How does a small protein grip a surface where charged and greasy side chains sit close together? This site on 5-formyltetrahydrofolate cyclo-ligase from Bacteroidota offers lysines and arginines on helices, alongside loops that mix acidic, basic and hydrophobic residues. A binder has to cover the nonpolar parts while compensating any polar group it pulls away from water.

The target sequence: MNTTDEKKKELRKTIRQLKQILTPEASETESKTVFNLVESLDEFKAAKCIMVYWAMKDELPTRKFIEKWFHKKQIILPSVDGNKLRLKEFKGTDTLHQGDLYAIPEPIGPDFETPETIDLIIVPGVAFDPNNNRMGRGKAYYDELLSHLKCFRIGVGFRCQLIDEVPTDVHDIKMNIVVAGEVKTGVIYDAH

The starting design, a 94-residue minibinder: QDDSDGDDDEEDDRNEKRIARQLQALVAEILEEEGLDDRVRFAIRFDYVDKNDDGSKTFFFNVDVLVNNEIIGYMNFEFNSDGEILESIIDLPQ

Computed backbone of the complex, before any changes:
Amino acid sequence: MNTTDEKKKELRKTIRQLKQILTPEASETESKTVFNLVESLDEFKAAKCIMVYWAMKDELPTRKFIEKWFHKKQIILPSVDGNKLRLKEFKGTDTLHQGDLYAIPEPIGPDFETPETIDLIIVPGVAFDPNNNRMGRGKAYYDELLSHLKCFRIGVGFRCQLIDEVPTDVHDIKMNIVVAGEVKTGVIYDAH
Amino acid sequence: QDDSDGDDDEEDDRNEKRIARQLQALVAEILEEEGLDDRVRFAIRFDYVDKNDDGSKTFFFNVDVLVNNEIIGYMNFEFNSDGEILESIIDLPQ
């Protein structure tokens, strides 16, 4: 029987290979489909403050979604700071900067210091399953952040990232819903 | 019981950081050789490290190549613990 780590290794390899087949056009089409579904949710329509990641090439694109909504909703971007996430408000693509040449772009300005006001988080991952489990990258940034927040969590990804069963650890945080390509999972609500 | 897990994690972190610095120099060289504009930026993301059956490790990195925060290219690299390239994908405009 494979260990959880061995299952995660095989899954990372499989997902990486499946994502390499995606053309830029297919990637953008899946993003449009995912965010059309996200935007149809009552939780999204009601949300005033949304955290969403600034996508790199191998992630479900988010940049058009961010540009569409930052004038109408407060958009918070995460940035990696050592072993944790820092939060900053997005005020436009022309306000992103890189501290060093190779750094991931982040908003200019002070840290966002009221994370309890976040209504909804768009969460990336390596893989998701129909039970709303999420497998993140190796450095558990989102699991740590989410363990301290009570907001509606939407896992997003390409269709190939929705698999039958994600290997999970005790401290993994479930999504309230997963939207992967054209597929939307059942909603799980937090207990009171 | 694996009594070396803590030491492996710290060594992996050191190797990751060393390889990341090596990679930033390599990417800068690749972009210069391709004649790309000095407004070009890049973002490096470490993904994870996998332990292979023989005990060796593979470190995975992704690179976005940016102009005005727009992705114009992409690279993917796999390294061993010594920082030698095992595999690479380079997808740049031209």

The binder lays its first strand across the site, making backbone hydrogen bonds with target L101 and Y102 near one end and reaching target K9, R12 and R16 at the other. Its first helix, two more strands and a loop add contacts. Each candidate mutates the best design so far, the incumbent, and is compared with it. All structures and effects here are computed, by predicting the complex and scoring its interface, and none is measured.

The first candidate, F42Y + D47N in the first strand, is predicted to strengthen binding. Binder F42 rested against target L101 and Y102, with backbone hydrogen bonds to Q98 and L101, whereas tyrosine only grazes that loop. N47 trades a salt bridge with target R137 for a hydrogen bond and removes a negative charge near target D58. The binder's helix also gains contacts with L101 and Y102. Less repulsion or a better seated helix could explain the gain, but neither mutation can be credited alone. Both carry forward.

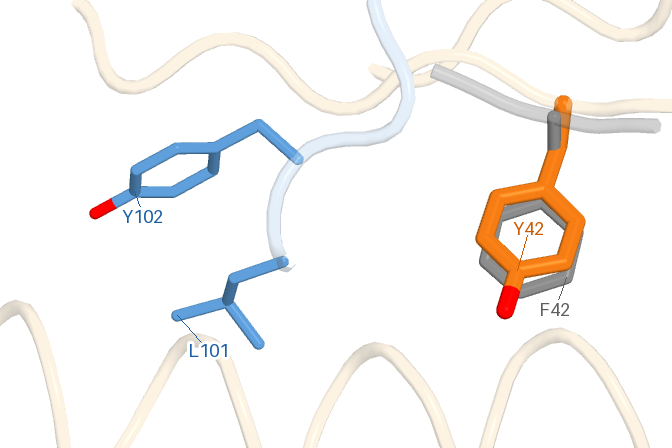
F42Y beside target L101 and Y102, with the old side chain in gray, the new one in orange and target residues in blue. Throughout, dashed lines are the polar contacts of just the one model drawn; the text counts only contacts that most of the models share.

R45V has a strongly negative predicted effect and is dropped. From the middle of the first strand, the arginine lies against target M56 and R137 and forms salt bridges with D58 and E59. With valine, the binder cannot be placed reliably. A short, branched side chain may lack the reach this position needs, though there are no trustworthy new contacts to check.

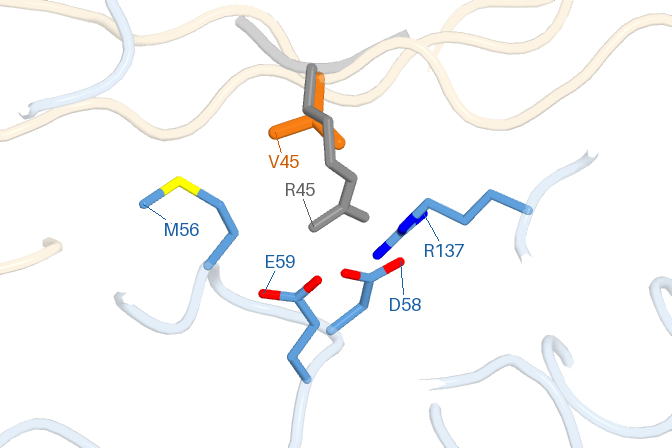
R45V with target M56, D58, E59 and R137.

With K17R + A43E, predicted binding is weaker, so the incumbent stays. On the helix, R17 meets target L101, where K17 had been near the like-charged target K139. On the strand, A43 touched only target I104, while glutamate adds M56, P105 and a salt bridge to R63. However, R63 loses its contacts with binder N69 and I71 and ends up near the positive binder R41. The new salt bridge may cost more than it returns, although either mutation could be responsible.

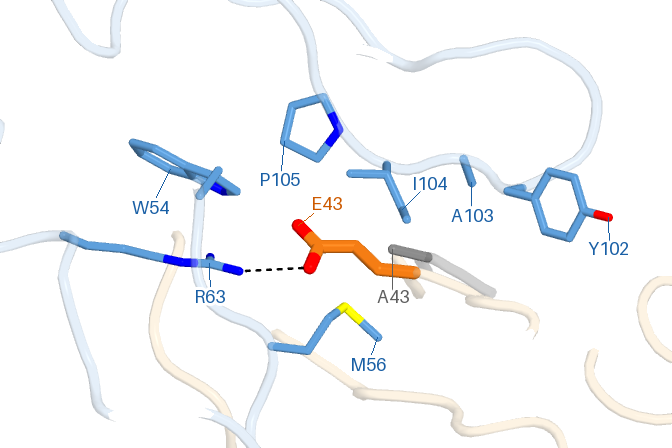
A43E among target M56, R63, I104 and P105.

R41K leaves predicted binding about the same and is not adopted. Both side chains lean on target Q98 from the first strand, suggesting that one long, positive residue can stand in for the other.

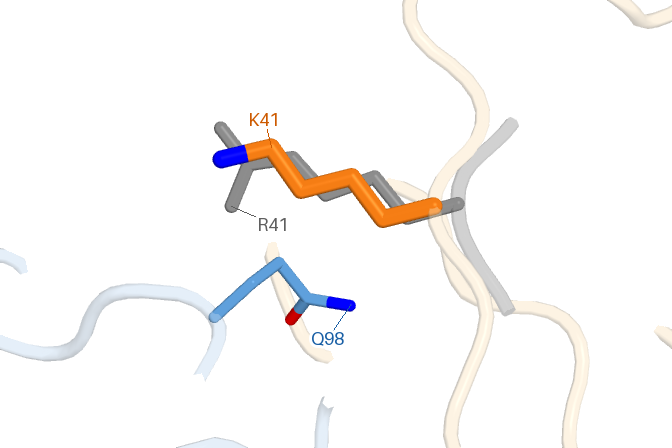
R41K next to target Q98.

D64F, in the second strand, is inferior by the score and is discarded. Phenylalanine keeps the aspartate's contact with target M56 and K57, but cannot reproduce its hydrogen bond to the K57 backbone. Hydrogen bonds from binder N62 to target D58 and from binder Q24 to target L101 also disappear. This charged loop seems to suit a small polar neighbor better than a bulky ring.

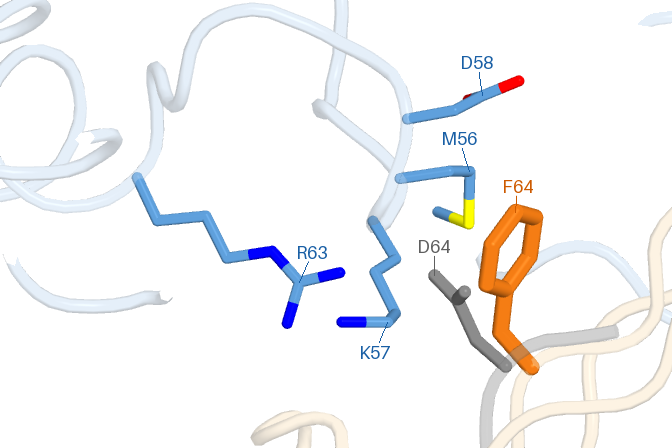
D64F with target M56, K57, D58 and R63.

F46Y + N47R is predicted to weaken binding greatly, and neither mutation is kept. In the incumbent's first strand, F46 lies against target K139 and N47 hydrogen-bonds to target R137. The candidate yields no dependable binding arrangement. Placing an arginine beside R137 plausibly causes repulsion, but the extra hydroxyl at position 46 cannot be ruled out.

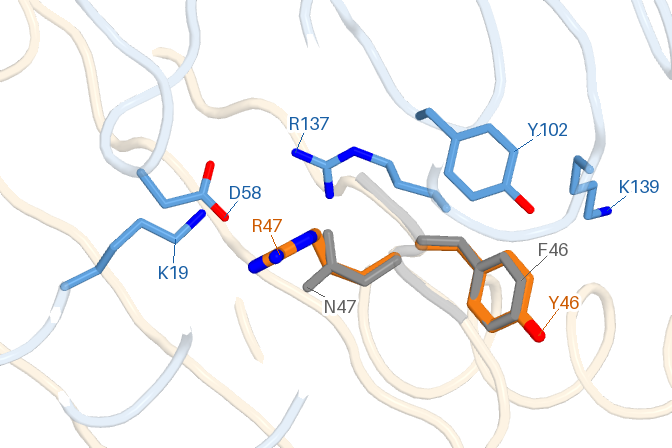
F46Y + N47R laid onto the incumbent's pose, near target D58, Y102, R137 and K139.

For Q24T, the predicted effect is neutral, and glutamine stays. This helix residue hydrogen-bonds to the backbone of target L101, which the shorter threonine only brushes. That bond apparently adds little, perhaps because water can satisfy the same groups.

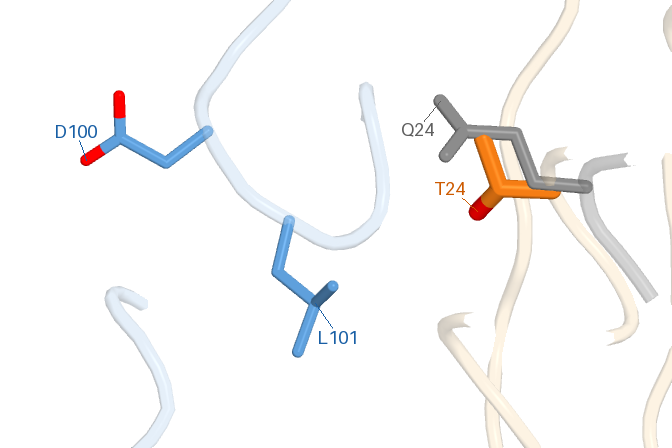
Q24T beside target D100 and L101.

K51W gives weaker predicted binding and is set aside. Near the end of the first strand, either residue hydrogen-bonds to target K9 through its backbone, so the large indole gains no new interaction. Meanwhile the adjacent binder N52 loses its own hydrogen bond to K9, a possible source of the decline.

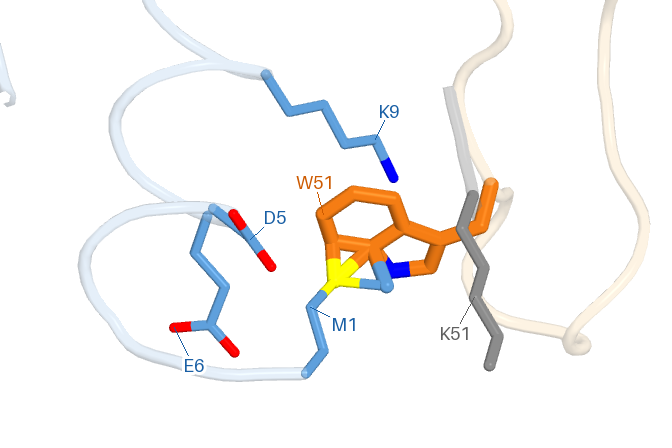
K51W with target M1, D5, E6 and K9.

D50E is level with the incumbent by the score and does not replace it. Both acids touch target K9 and form a salt bridge with R12 from the first strand, and the longer glutamate also lies along R12. Facing this basic helix, an acid of either length appears to serve.

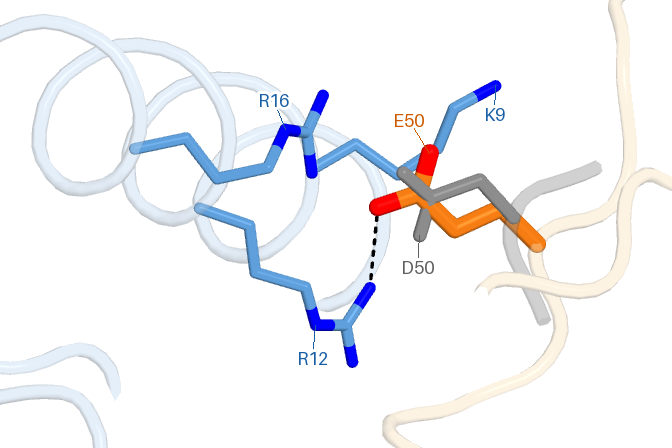
D50E facing target K9, R12 and R16.

The predicted effect of Y42F + Y48F is negative, so both first-strand tyrosines remain. F42 recovers a backbone hydrogen bond to target Q98, which Y42 only skimmed. F48 still rests on target R12 but lacks the hydroxyl that bonded to R16. That lost bond is a reasonable suspect, though this pair alone cannot establish it.

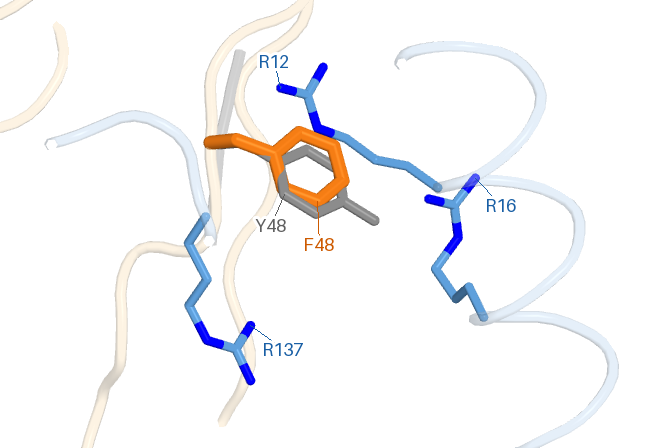
Y48F with target R12, R16 and R137.

I44M is superior by the score and becomes the new incumbent. In the first strand, isoleucine and methionine both pair backbone to backbone with target Y102 and pack against it. The contacts therefore do not explain the gain. One possibility is that flexible, unbranched methionine fits the aromatic surface more comfortably.

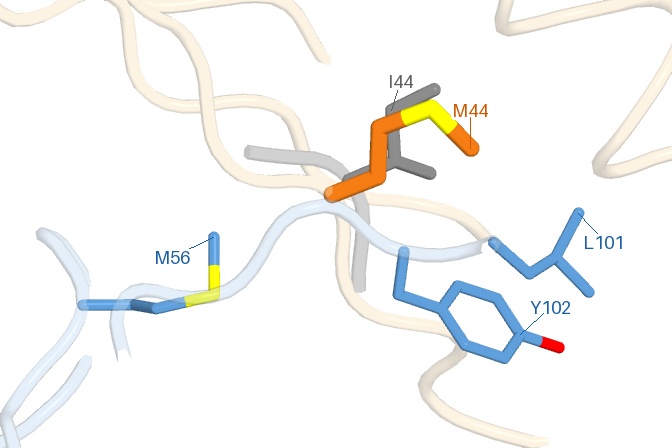
I44M near target M56, L101 and Y102.

F60L, in the second strand, is predicted to weaken binding and is rejected. Leucine still touches target R16, and binder E78 even gains a salt bridge to that arginine, while binder R21 loses contact with target L101. A flat aromatic ring may support arginine's planar charged group better than leucine can.

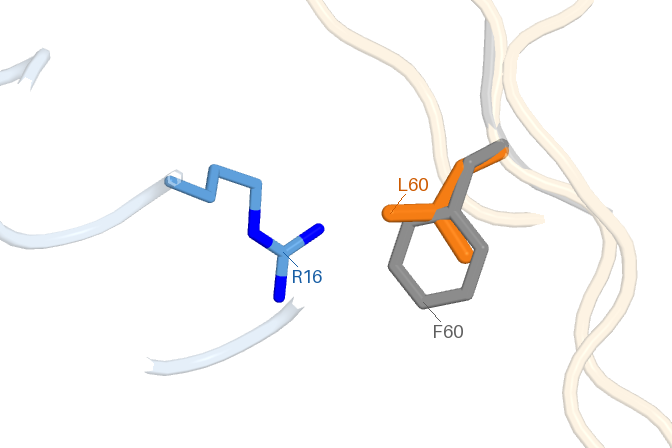
F60L beside target R16.

Predicted binding is weaker with V63A, which leaves the incumbent in place. Both versions of this second-strand residue hardly reach target M56, so the interface offers no clear explanation. Valine favors strands more than alanine does and may help support the binder's own fold.

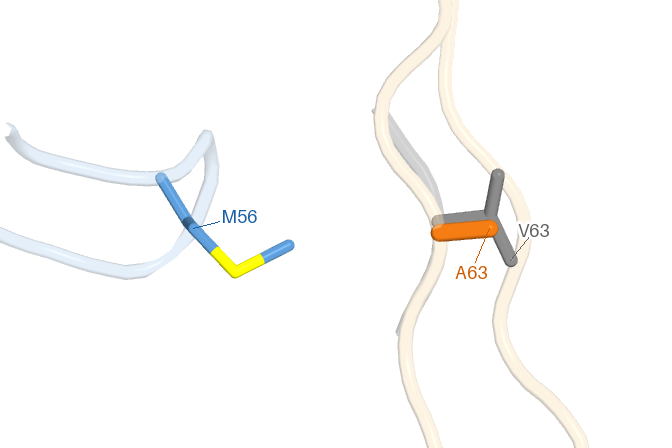
V63A near target M56.

Y48F on its own is inferior by the score and is not retained. As before, the ring stays against target R12 while the hydrogen bond to R16 goes, and here binder R21 also leaves target L101. With position 42 untouched, this is more direct evidence that the hydroxyl of Y48 is useful.

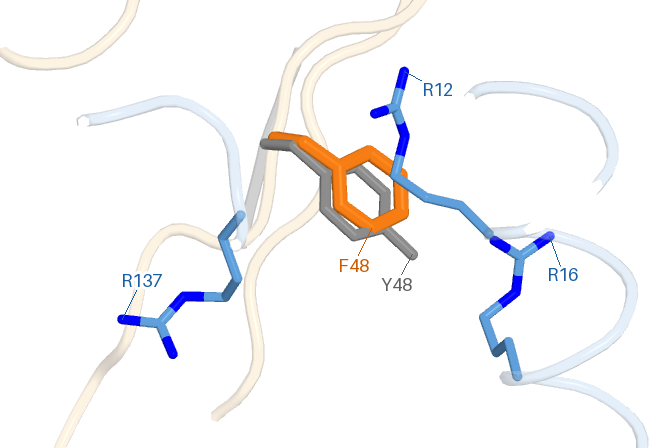
Y48F alongside target R12, R16 and R137.

N69Y has a positive predicted effect and joins the incumbent. In the loop between the second and third strands, asparagine touched target T93 and made a backbone hydrogen bond to R63. Tyrosine keeps both, extends across target L96, Q98 and P105, and hydrogen-bonds to the L96 backbone. Elsewhere, binder Y42 replaces Q24 as a hydrogen-bond partner of the target L101 backbone, while binder R41 and F46 lose some packing. The likely benefit is a ring that fills available space and anchors its polar tip.

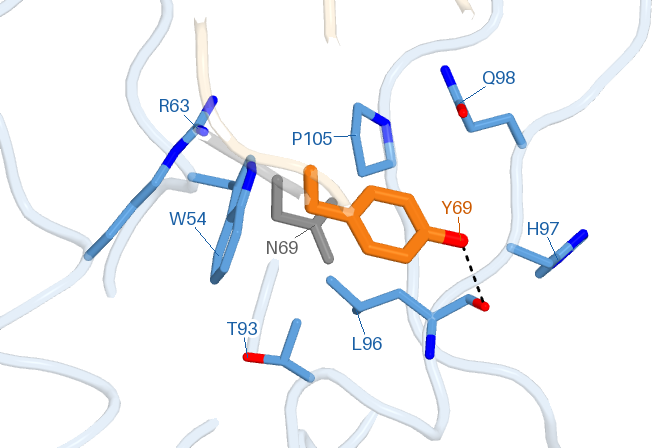
N69Y among target R63, T93, L96, Q98 and P105.

R45L makes essentially no difference to predicted binding, and arginine is retained. Leucine gives up the salt bridges to target D58 and E59, but keeps the packing on M56 and R137 and removes a positive charge close to R137. Binder N47 also regains its hydrogen bond to R137. These changes may offset one another. Set beside the earlier valine result, this suggests that reach and packing matter more here than charge.

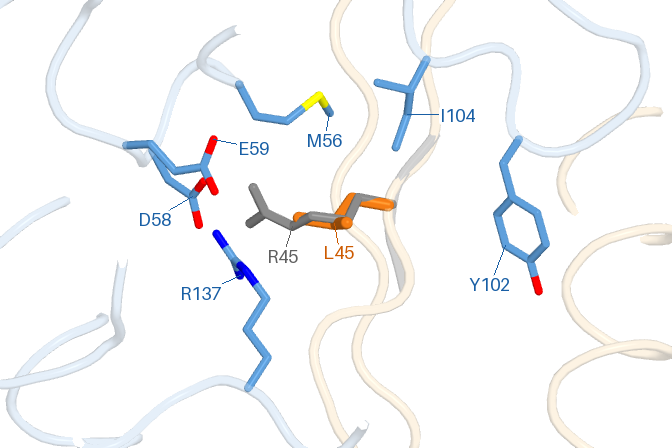
R45L with target M56, D58, E59 and R137.

The best design overall carries F42Y + I44M + D47N + N69Y. Its interface is modelled with confidence, and its predicted binding is much stronger than that of the starting design.

Its sequence: QDDSDGDDDEEDDRNEKRIARQLQALVAEILEEEGLDDRVRYAMRFNYVDKNDDGSKTFFFNVDVLVNYEIIGYMNFEFNSDGEILESIIDLPQ

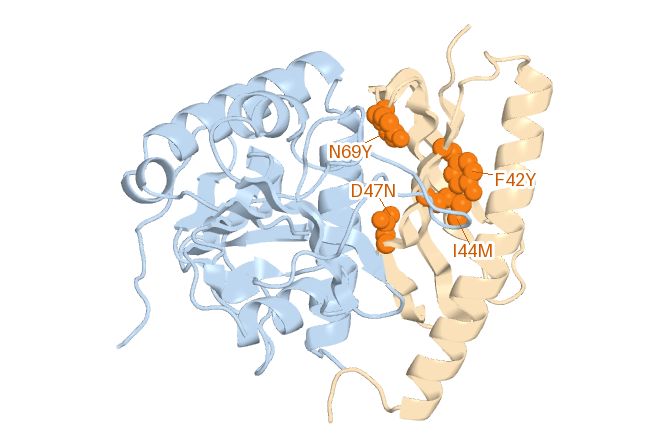
The final complex, with the target in pale blue, the binder in pale orange and side chains that differ from the start as orange spheres.

Against this target, the predictions favor a binder strand that pairs with the backbone of target Y102, with methionine over isoleucine at binder position 44. Position 45 wants enough length to cover target M56 and R137, as arginine or leucine does. Tyrosine at 42 and neutral asparagine at 47 are favored as a pair. Opposite the target's basic helix, the preferred set is tyrosine at 48, either acid at 50 and phenylalanine at 60. A loop tyrosine at 69 adds packing and a hydrogen bond around target L96, while positions 24 and 41 tolerate the modest changes tried.

The predictions argue against valine at 45, alanine at 63, leucine at 60, loss of the hydroxyl at 48 and bulky aromatics at 51 or 64. They also disfavor K17R + A43E and, strongly, F46Y + N47R. Added bulk looks most promising where it covers new target surface and leaves the nearby hydrogen-bonding groups with partners.